Designing an antibody Fv against a fatty acid kinase subunit A-like middle domain

The target is a bacterial protein containing a fatty acid kinase subunit A-like middle domain. Its binding site spans several strands, the helices beside them and a loop. Every structure and binding outcome here is a computational prediction, not an experimental measurement.

Target sequence: MIEYKFDTQLLIEGKNLSEDDINEYITKNIEGDCLLAVGDEELIKIHFHTNTPWKVVEYCASLGEIYDIVIENMERQANGLKG

Starting Fv: VH: QVQLVQSGAEVKKPGASVKVSCKASGYTFKLYYVNWVRQAPGQGLEWMGDIYNYTGKTQYDKKFQGRVTMTRDTSISTAYMELSRLRSDDTAVYYCARWDMDGGGPSGLGVWGQGTTVTVSS VL: DIQMTQSPSFLSASVGDRVTITCRASQIINNWHAWYQQKPEKAPKRLIYAGSTLDSGVPSRFSGSGSGTEFTLTISSLQPEDFATYYCQQGDLGIFTFGQGTKLEIK

Co-folded model of the target and the binder:
């Protein structure tokens, strides 16, 4: 059973980005699992499993330009469907 | 530069516990997961579980649920795996490994510790 | 639970041969899978991630492909240092399973 069904990935391009601030915000405010938020002050890659991917996108968009946005429904994929 | 260094070999009796350490260097330890993988002699790789260093949240494979505890100390960039109520079939090399995001996405286990041999014998 | 099954479990081949190792998942997974090489007494080494991307320092004779439930590792021309055990792994986080391994031996 997949607890958090959306595999949510994106890039954030900006200035003065903080890995620590992003990790803190996501872990405190968005339910999910498998968080990786790593990069540098100008470019950060996000990976997160969540049932509320729109919250991730909204937050990350507030920090900079977001792109390479991929959201896949892993529950559908596990059942032989396109996610 | 990025490196995981594990504690030394252990010999244990059935029923005992073992705690293996994995010290990280060359990266921001608290932002990454550490995975634990073991390999019995002549056998394949067996995923045991992981820990997210930032929160300390763990997930364990069902086979080890109730016997394994994974922890970390971010102040010394060190992860730990403790396995209790040891049996002879727990004899294995235990590895720590870092989940990586090379190439802009999840990229498996890119950095591995050297392994810790745990021998359980009567 | 996702099972990863490799075939073959053992492969005997000669230097210069082309070798293909297949990994099957018990259900459809996304493209984030990896391949590892392991030599005796050593930790595994990642060769390929994200399906087909070679890790740094991995020779171009190695390639990966596949999607859905079937993934392959190909070595186009075996070299002496390629005789080892190879593992596939489901690479997306939250579901971590390895294939049982393929031992590649000198013929």
């Amino acid at each position: 059973m997949i607890e958090y069904k959306f595999d949510t990935q994106l890039l954030i391009e900006g200035k003065n980005l903080s890995e620590d601030d992003i990790n803190e915000y996501i872990t405190k405010n968005i339910e999910g699992d498998c968080l990786l938020a790593v990069g540098d002050e100008e470019l950060i890659k996000i990976h997160f499993h969540t049932n509320t991917p729109w919250k991730v996108v909204e937050y990350c968009a507030s920090l900079g330009e977001i792109y390479d946005i991929v959201i896949e429904n892993m529950e559908r994929q596990a059942n032989g469907l396109k996610g | 530069q990025v490196q995981l260094v594990q504690s030394g070999a252990e010999v244990k009796k059935p029923g005992a516990s073992v705690k293996v350490s994995c010290k990280a260097s060359g990266y921001t330890f608290k932002l990454y997961y550490v995975n634990w993988v073991r390999q019995a002699p002549g056998q394949g790789l067996e995923w045991m579980g992981d820990i997210y260093n930032y929160t300390g949240k763990t997930q364990y494979d069902k086979k080890f649920q109730g016997r394994v505890t994974m922890t970390r100390d971010t102040s010394i960039s060190t992860a730990y795996m403790e396995l209790s109520r040891l049996r002879s079939d727990d004899t294995a090399v235990y590895y720590c490994a870092r989940w990586d995001m090379d190439g802009g996405g999840p990229s498996g286990l890119g950095v591995w510790g050297q392994g810790t041999t745990v021998t359980v014998s009567s | 639970d996702i099972q990863m099954t490799q075939s073959p479990s053992f492969l005997s081949a000669s230097v210069g041969d082309r070798v293909t190792i297949t990994c099957r998942a018990s259900q459809i997974i996304n493209n984030w899978h990896a391949w590892y090489q392991q030599k005796p007494e050593k930790a595994p080494k990642r060769l390929i991630y994200a399906g087909s991307t070679l890790d740094s320092g991995v020779p171009s004779r190695f390639s990966g492909s596949g999607s859905g439930t079937e993934f392959t590792l190909t070595i186009s021309s075996l070299q002496p240092e390629d005789f080892a055990t190879y593992y596939c792994q489901q690479g997306d986080l939250g579901i971590f399973t390895f294939g049982q391994g393929t031992k590649l031996e000198i013929k």

The target's strands present hydrophobic Leu11, Leu36 and Val38 alongside Asp7, Gln9, Lys45 and His47. One helix offers a polar, acidic face through Glu19, Asp20, Asn23 and Glu24, and the loop contributes Gly32 to Leu35.

Binder residues are marked VH or VL and numbered sequentially along each chain; unmarked residues belong to the target. Each step is compared with the reference, the best design so far, beginning with the starting Fv.

1. Problem: What does VH Y33F, in CDR-H1, do? Solution: It ranks far worse. VH Tyr33 rests against Cys34 and hydrogen-bonds to Asp33 and the backbone of Cys34 and Leu35. Phenylalanine lacks only the hydroxyl, yet the variant cannot be placed reliably, suggesting that this group anchors the binder to the loop.

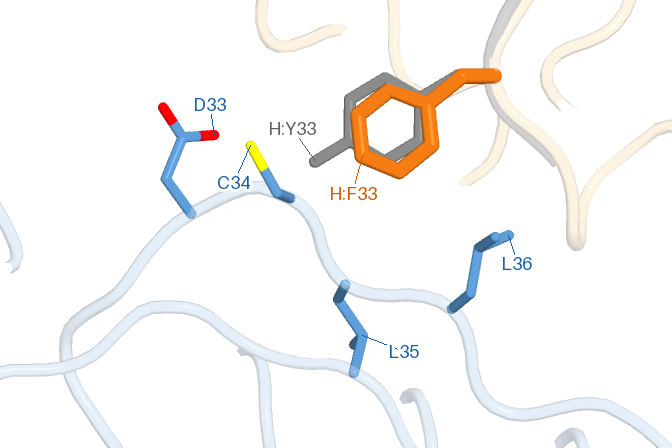
VH Y33F overlaid on the reference pose near Asp33, Cys34 and Leu35, with the old side chain gray, the new one orange and target residues blue. The close-ups each come from a single predicted structure, whose polar contacts are dashed; a bond that most other predictions lack is treated as absent in the text.

2. Problem: How does VH L31I/VL I28G, in CDR-H1 and CDR-L1, fare? Solution: The pair ranks far better and becomes the reference. VH Ile31 keeps leucine's contacts with Glu19 and Asn23 and also reaches Val38. VL Gly28 gives up isoleucine's contact with Gly80 and only grazes Gln77 and Ala78. Better hydrophobic fit in VH or reduced bulk in VL could be responsible, but neither change is tested alone.

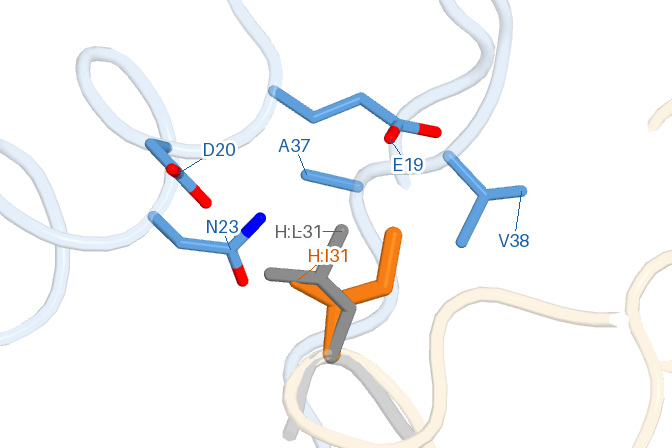
VH L31I beside Glu19, Asn23 and Val38.

3. Problem: What follows from VH G103T, in CDR-H3? Solution: It is predicted to strengthen binding and joins the reference. Glycine scarcely reaches Lys45, whereas VH Thr103 makes a backbone hydrogen bond to it and lies against Leu11, plausibly securing CDR-H3 on the strands. Elsewhere, VH Tyr54 gains a hydrogen bond to Asp20, while VH Met101 loses contact with Ile46 and His47, and VL Gln27 with Ala78.

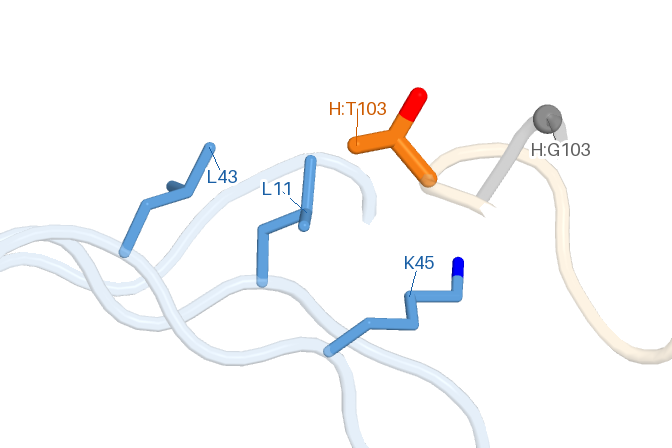
VH G103T beside Leu11, Leu43 and Lys45.

4. Problem: How does VH I31D/VL L93W, in CDR-H1 and CDR-L3, compare? Solution: It is computed to be highly unfavorable, so the reference stands. VH Ile31 contacts Glu19, Asn23 and Val38, and VL Leu93 meets Met74. The variant's own contacts are uncertain. Aspartate may be repelled by Glu19, or tryptophan may be too large for its space.

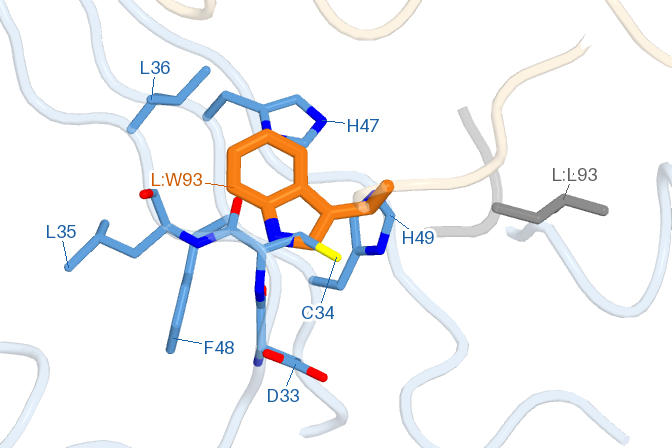
VL L93W overlaid on the reference pose near Cys34, His47 and His49.

5. Problem: What is the effect of VH K57M, in CDR-H2? Solution: By the model, this variant is far less likely to bind. VH Lys57 forms a salt bridge with Asp33 in the reference. Methionine has similar length but no charge, and losing that pairing probably explains why no clear binding mode emerges.

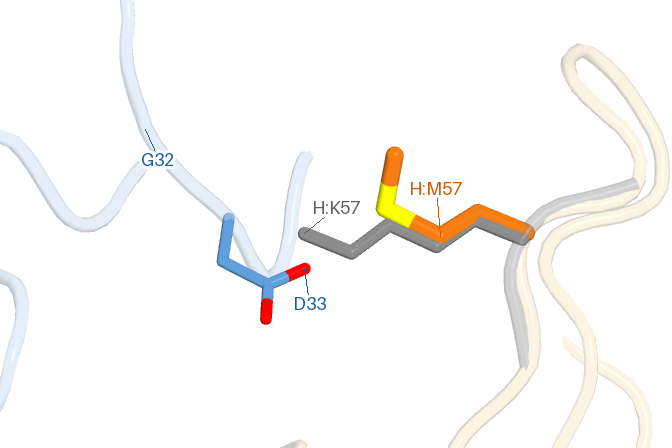
VH K57M overlaid on the reference pose near Gly32 and Asp33.

6. Problem: What about VH K57R at the same position? Solution: It also ranks far worse, and lysine stays. Arginine could in principle pair with Asp33, but the model finds no dependable arrangement. Positive charge alone seems insufficient; the size and geometry of lysine's tip may matter too.

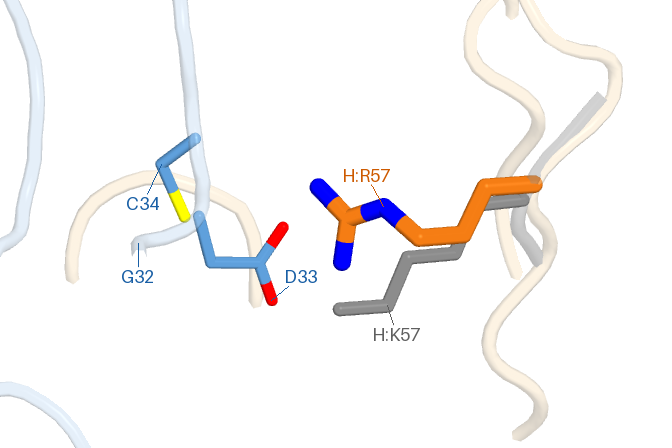
VH K57R overlaid on the reference pose near Gly32, Asp33 and Cys34.

7. Problem: How does VH Y54F, in CDR-H2, fare? Solution: Binding is predicted to weaken sharply. VH Tyr54 lies along Asn23 and Glu24 and hydrogen-bonds to both the side chain and backbone of Asp20. With the ring alone the complex is poorly defined, which points to the hydroxyl as an important link to the helix.

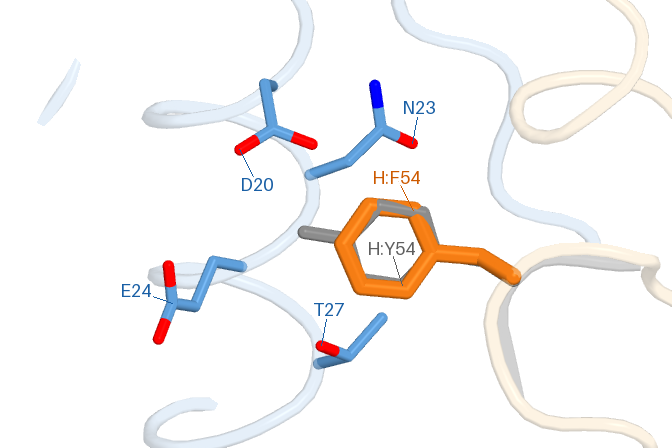
VH Y54F overlaid on the reference pose near Asp20, Asn23 and Glu24.

8. Problem: What does VH Y52F/Y54S do to the design? Solution: This CDR-H2 pair ranks far worse. VH Tyr52 hydrogen-bonds to Asn23 and leans on Leu35. Phenylalanine cannot supply that hydroxyl, and serine is probably too short to reach Asp20 as VH Tyr54 does. The variant has no reliable placement, and either loss could be the cause.

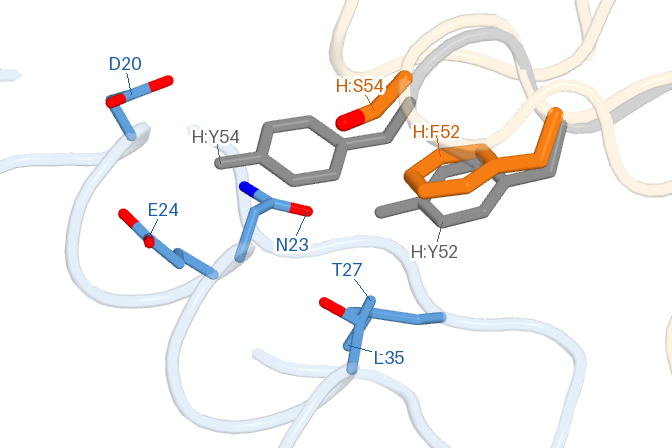
VH Y52F/Y54S overlaid on the reference pose near Asp20, Asn23 and Leu35.

9. Problem: What follows from VH G105Y, in CDR-H3? Solution: The change is computed to be strongly unfavorable. VH Gly105 only brushes Gln9 and Lys45, and tyrosine's position is unresolved, so contacts do not explain the result. The loop may need glycine's flexibility or small size here.

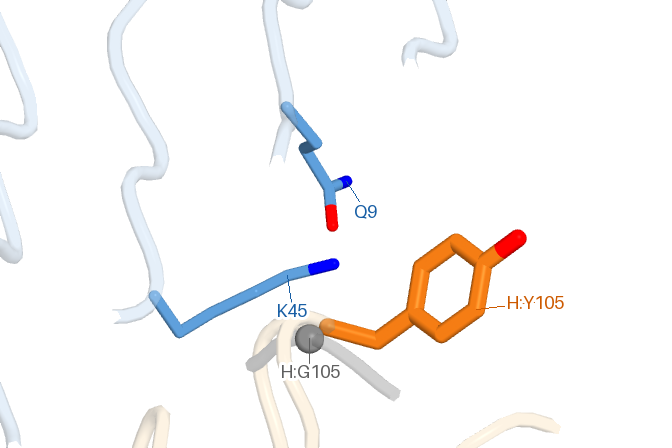
VH G105Y overlaid on the reference pose near Gln9 and Lys45.

10. Problem: How does VH Y33F/T103N, in CDR-H1 and CDR-H3, compare? Solution: The model finds it much less likely to bind and gives no trustworthy complex. Phenylalanine lacks the hydroxyl that VH Tyr33 offers the backbone of Cys34 and Leu35, while asparagine may suit Leu11 less than VH Thr103 does. Step 1 suggests that the first change could suffice, leaving the second's effect unknown.

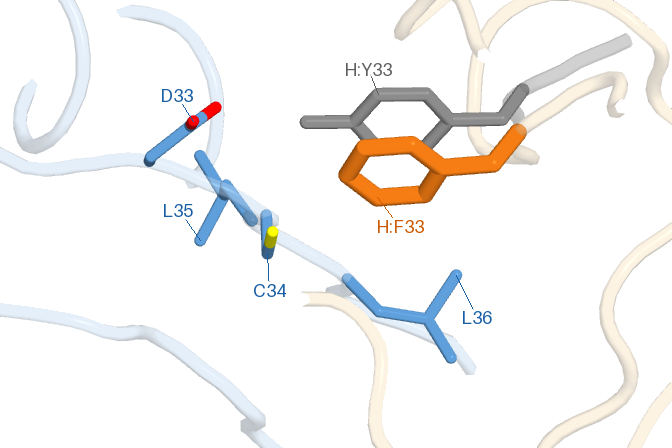
VH Y33F beside Asp33, Cys34 and Leu35.

11. Problem: What is the effect of VH Y32K/M101T, in CDR-H1 and CDR-H3? Solution: It ranks far worse. VH Tyr32 covers Val38, and VH Met101 spans Leu36, Val38 and Lys45. The new contacts cannot be assigned, but a charged lysine and a short threonine would both plausibly cover this largely hydrophobic patch less well.

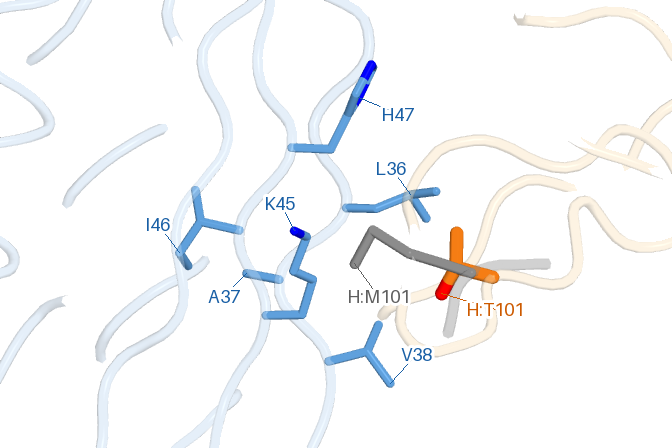
VH M101T overlaid on the reference pose near Leu36, Val38 and Lys45.

12. Problem: How does VH I31S/VL N30R, in CDR-H1 and CDR-L1, fare? Solution: Together they are predicted to weaken binding greatly, and the binding mode becomes uncertain. In the reference, VL Asn30 hydrogen-bonds to Asp7 and Glu72 and touches Gln77. Arginine complements those acids in charge but may be too long. Alternatively, serine may forfeit the packing of VH Ile31 against Glu19, Asn23 and Val38.

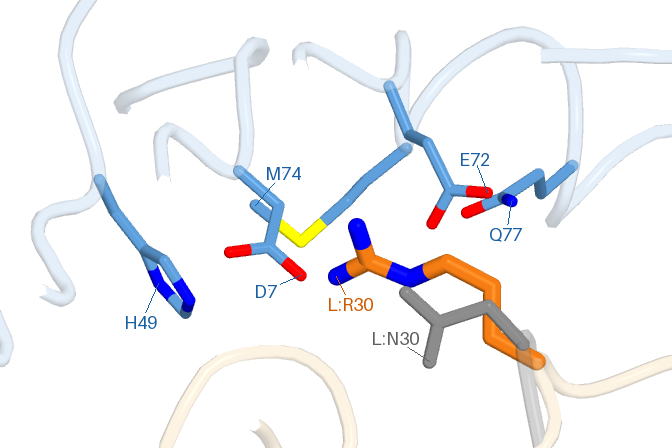
VL N30R overlaid on the reference pose near Asp7, Glu72 and Gln77.

13. Problem: What does VH Y52K, in CDR-H2, do? Solution: It is computed to be very unfavorable. VH Tyr52 serves both polar Asn23 and nonpolar Leu35. Lysine can donate hydrogen bonds but lacks a broad, rigid ring, which may be why the variant finds no settled position.

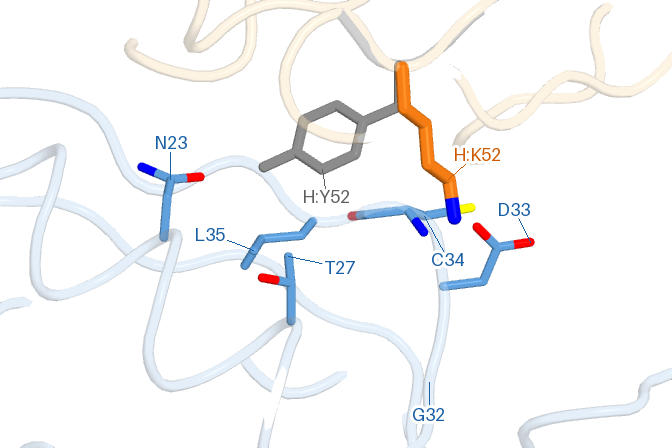
VH Y52K overlaid on the reference pose near Asn23, Asp33 and Leu35.

14. Problem: What follows from VH Y54S/VL L93G, in CDR-H2 and CDR-L3? Solution: By the model, binding becomes far less likely. The changes remove the ring of VH Tyr54, which lies against Asn23 and Glu24, and the side chain of VL Leu93, which meets Met74. No convincing complex results. Lost packing or lost bonds to Asp20 are likely causes, though the two changes cannot be separated.

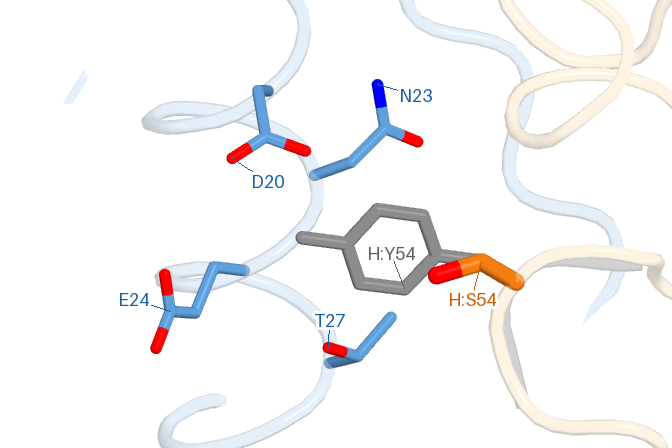
VH Y54S overlaid on the reference pose near Asp20, Asn23 and Glu24.

15. Problem: How does VH M101L/G104Q, in CDR-H3, compare? Solution: It ranks far worse, with no dependable placement. Leucine remains hydrophobic, but its branched shape may not stretch across Leu36, Val38 and Lys45 as VH Met101 does. VH Gly104 hardly contacts Gln9 and Lys45, so glutamine might instead crowd or reshape the loop.

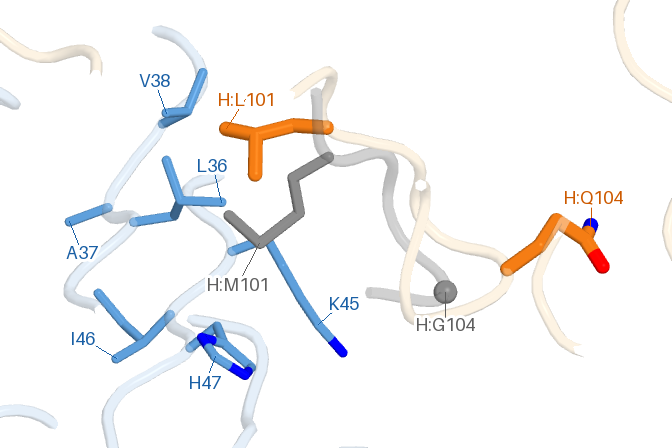
VH M101L/G104Q overlaid on the reference pose near Leu36, Val38 and Lys45.

16. Problem: What is the effect of VH Y32R/G104N, in CDR-H1 and CDR-H3? Solution: The pair is predicted to weaken binding severely, and its contacts are undetermined. Arginine may be a poor substitute for VH Tyr32 against Val38, and asparagine may restrict the loop at VH Gly104. Both positions are only changed alongside others, so neither explanation is established.

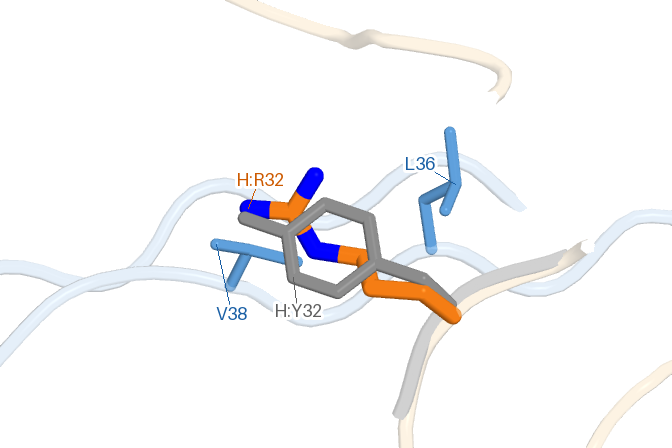
VH Y32R overlaid on the reference pose near Leu36 and Val38.

The best design overall is the reference from step 3, carrying VH L31I/G103T and VL I28G. It ranks far better than the starting Fv, and its interface is predicted with confidence.

Final Fv: VH: QVQLVQSGAEVKKPGASVKVSCKASGYTFKIYYVNWVRQAPGQGLEWMGDIYNYTGKTQYDKKFQGRVTMTRDTSISTAYMELSRLRSDDTAVYYCARWDMDTGGPSGLGVWGQGTTVTVSS VL: DIQMTQSPSFLSASVGDRVTITCRASQGINNWHAWYQQKPEKAPKRLIYAGSTLDSGVPSRFSGSGSGTEFTLTISSLQPEDFATYYCQQGDLGIFTFGQGTKLEIK

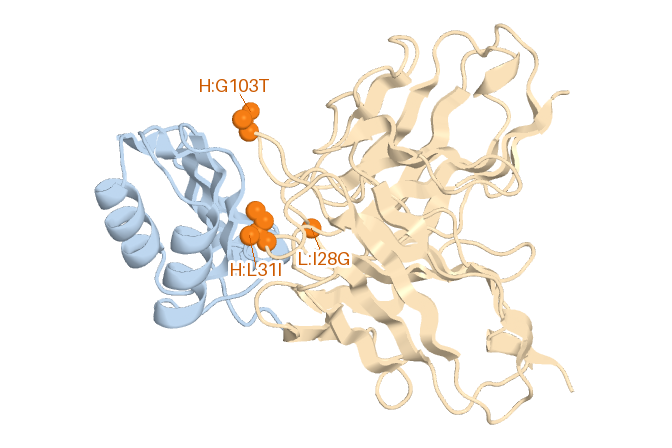
The whole final complex, with the target pale blue, the binder pale orange and side chains that differ from the start as orange spheres.

The predictions favor an interface carried mainly by VH. Along the target's helix and loop, they call for hydrogen-bonding tyrosines at VH 33, 52 and 54, with VH Lys57 paired to Asp33. Over the strands, they favor nonpolar surface from VH Ile31, Tyr32 and Met101, plus VH Thr103 against Leu11. VH Lys30 pairs with Asp20, and VH Trp99 covers Cys34, Leu36 and His47, although neither is varied. In VL, the preferred design has glycine at 28, a compact hydrogen-bonding asparagine at 30 and leucine at 93, each assessed only in paired changes.

The predictions argue most directly against removing the hydroxyl at VH 33 or 54, putting lysine at VH 52, replacing VH Lys57 even with arginine, and adding a large ring at VH 105. More tentatively, they disfavor small polar or acidic residues at VH 31, positive charge at VH 32, branched substitutes for VH Met101 and side chains at VH 104.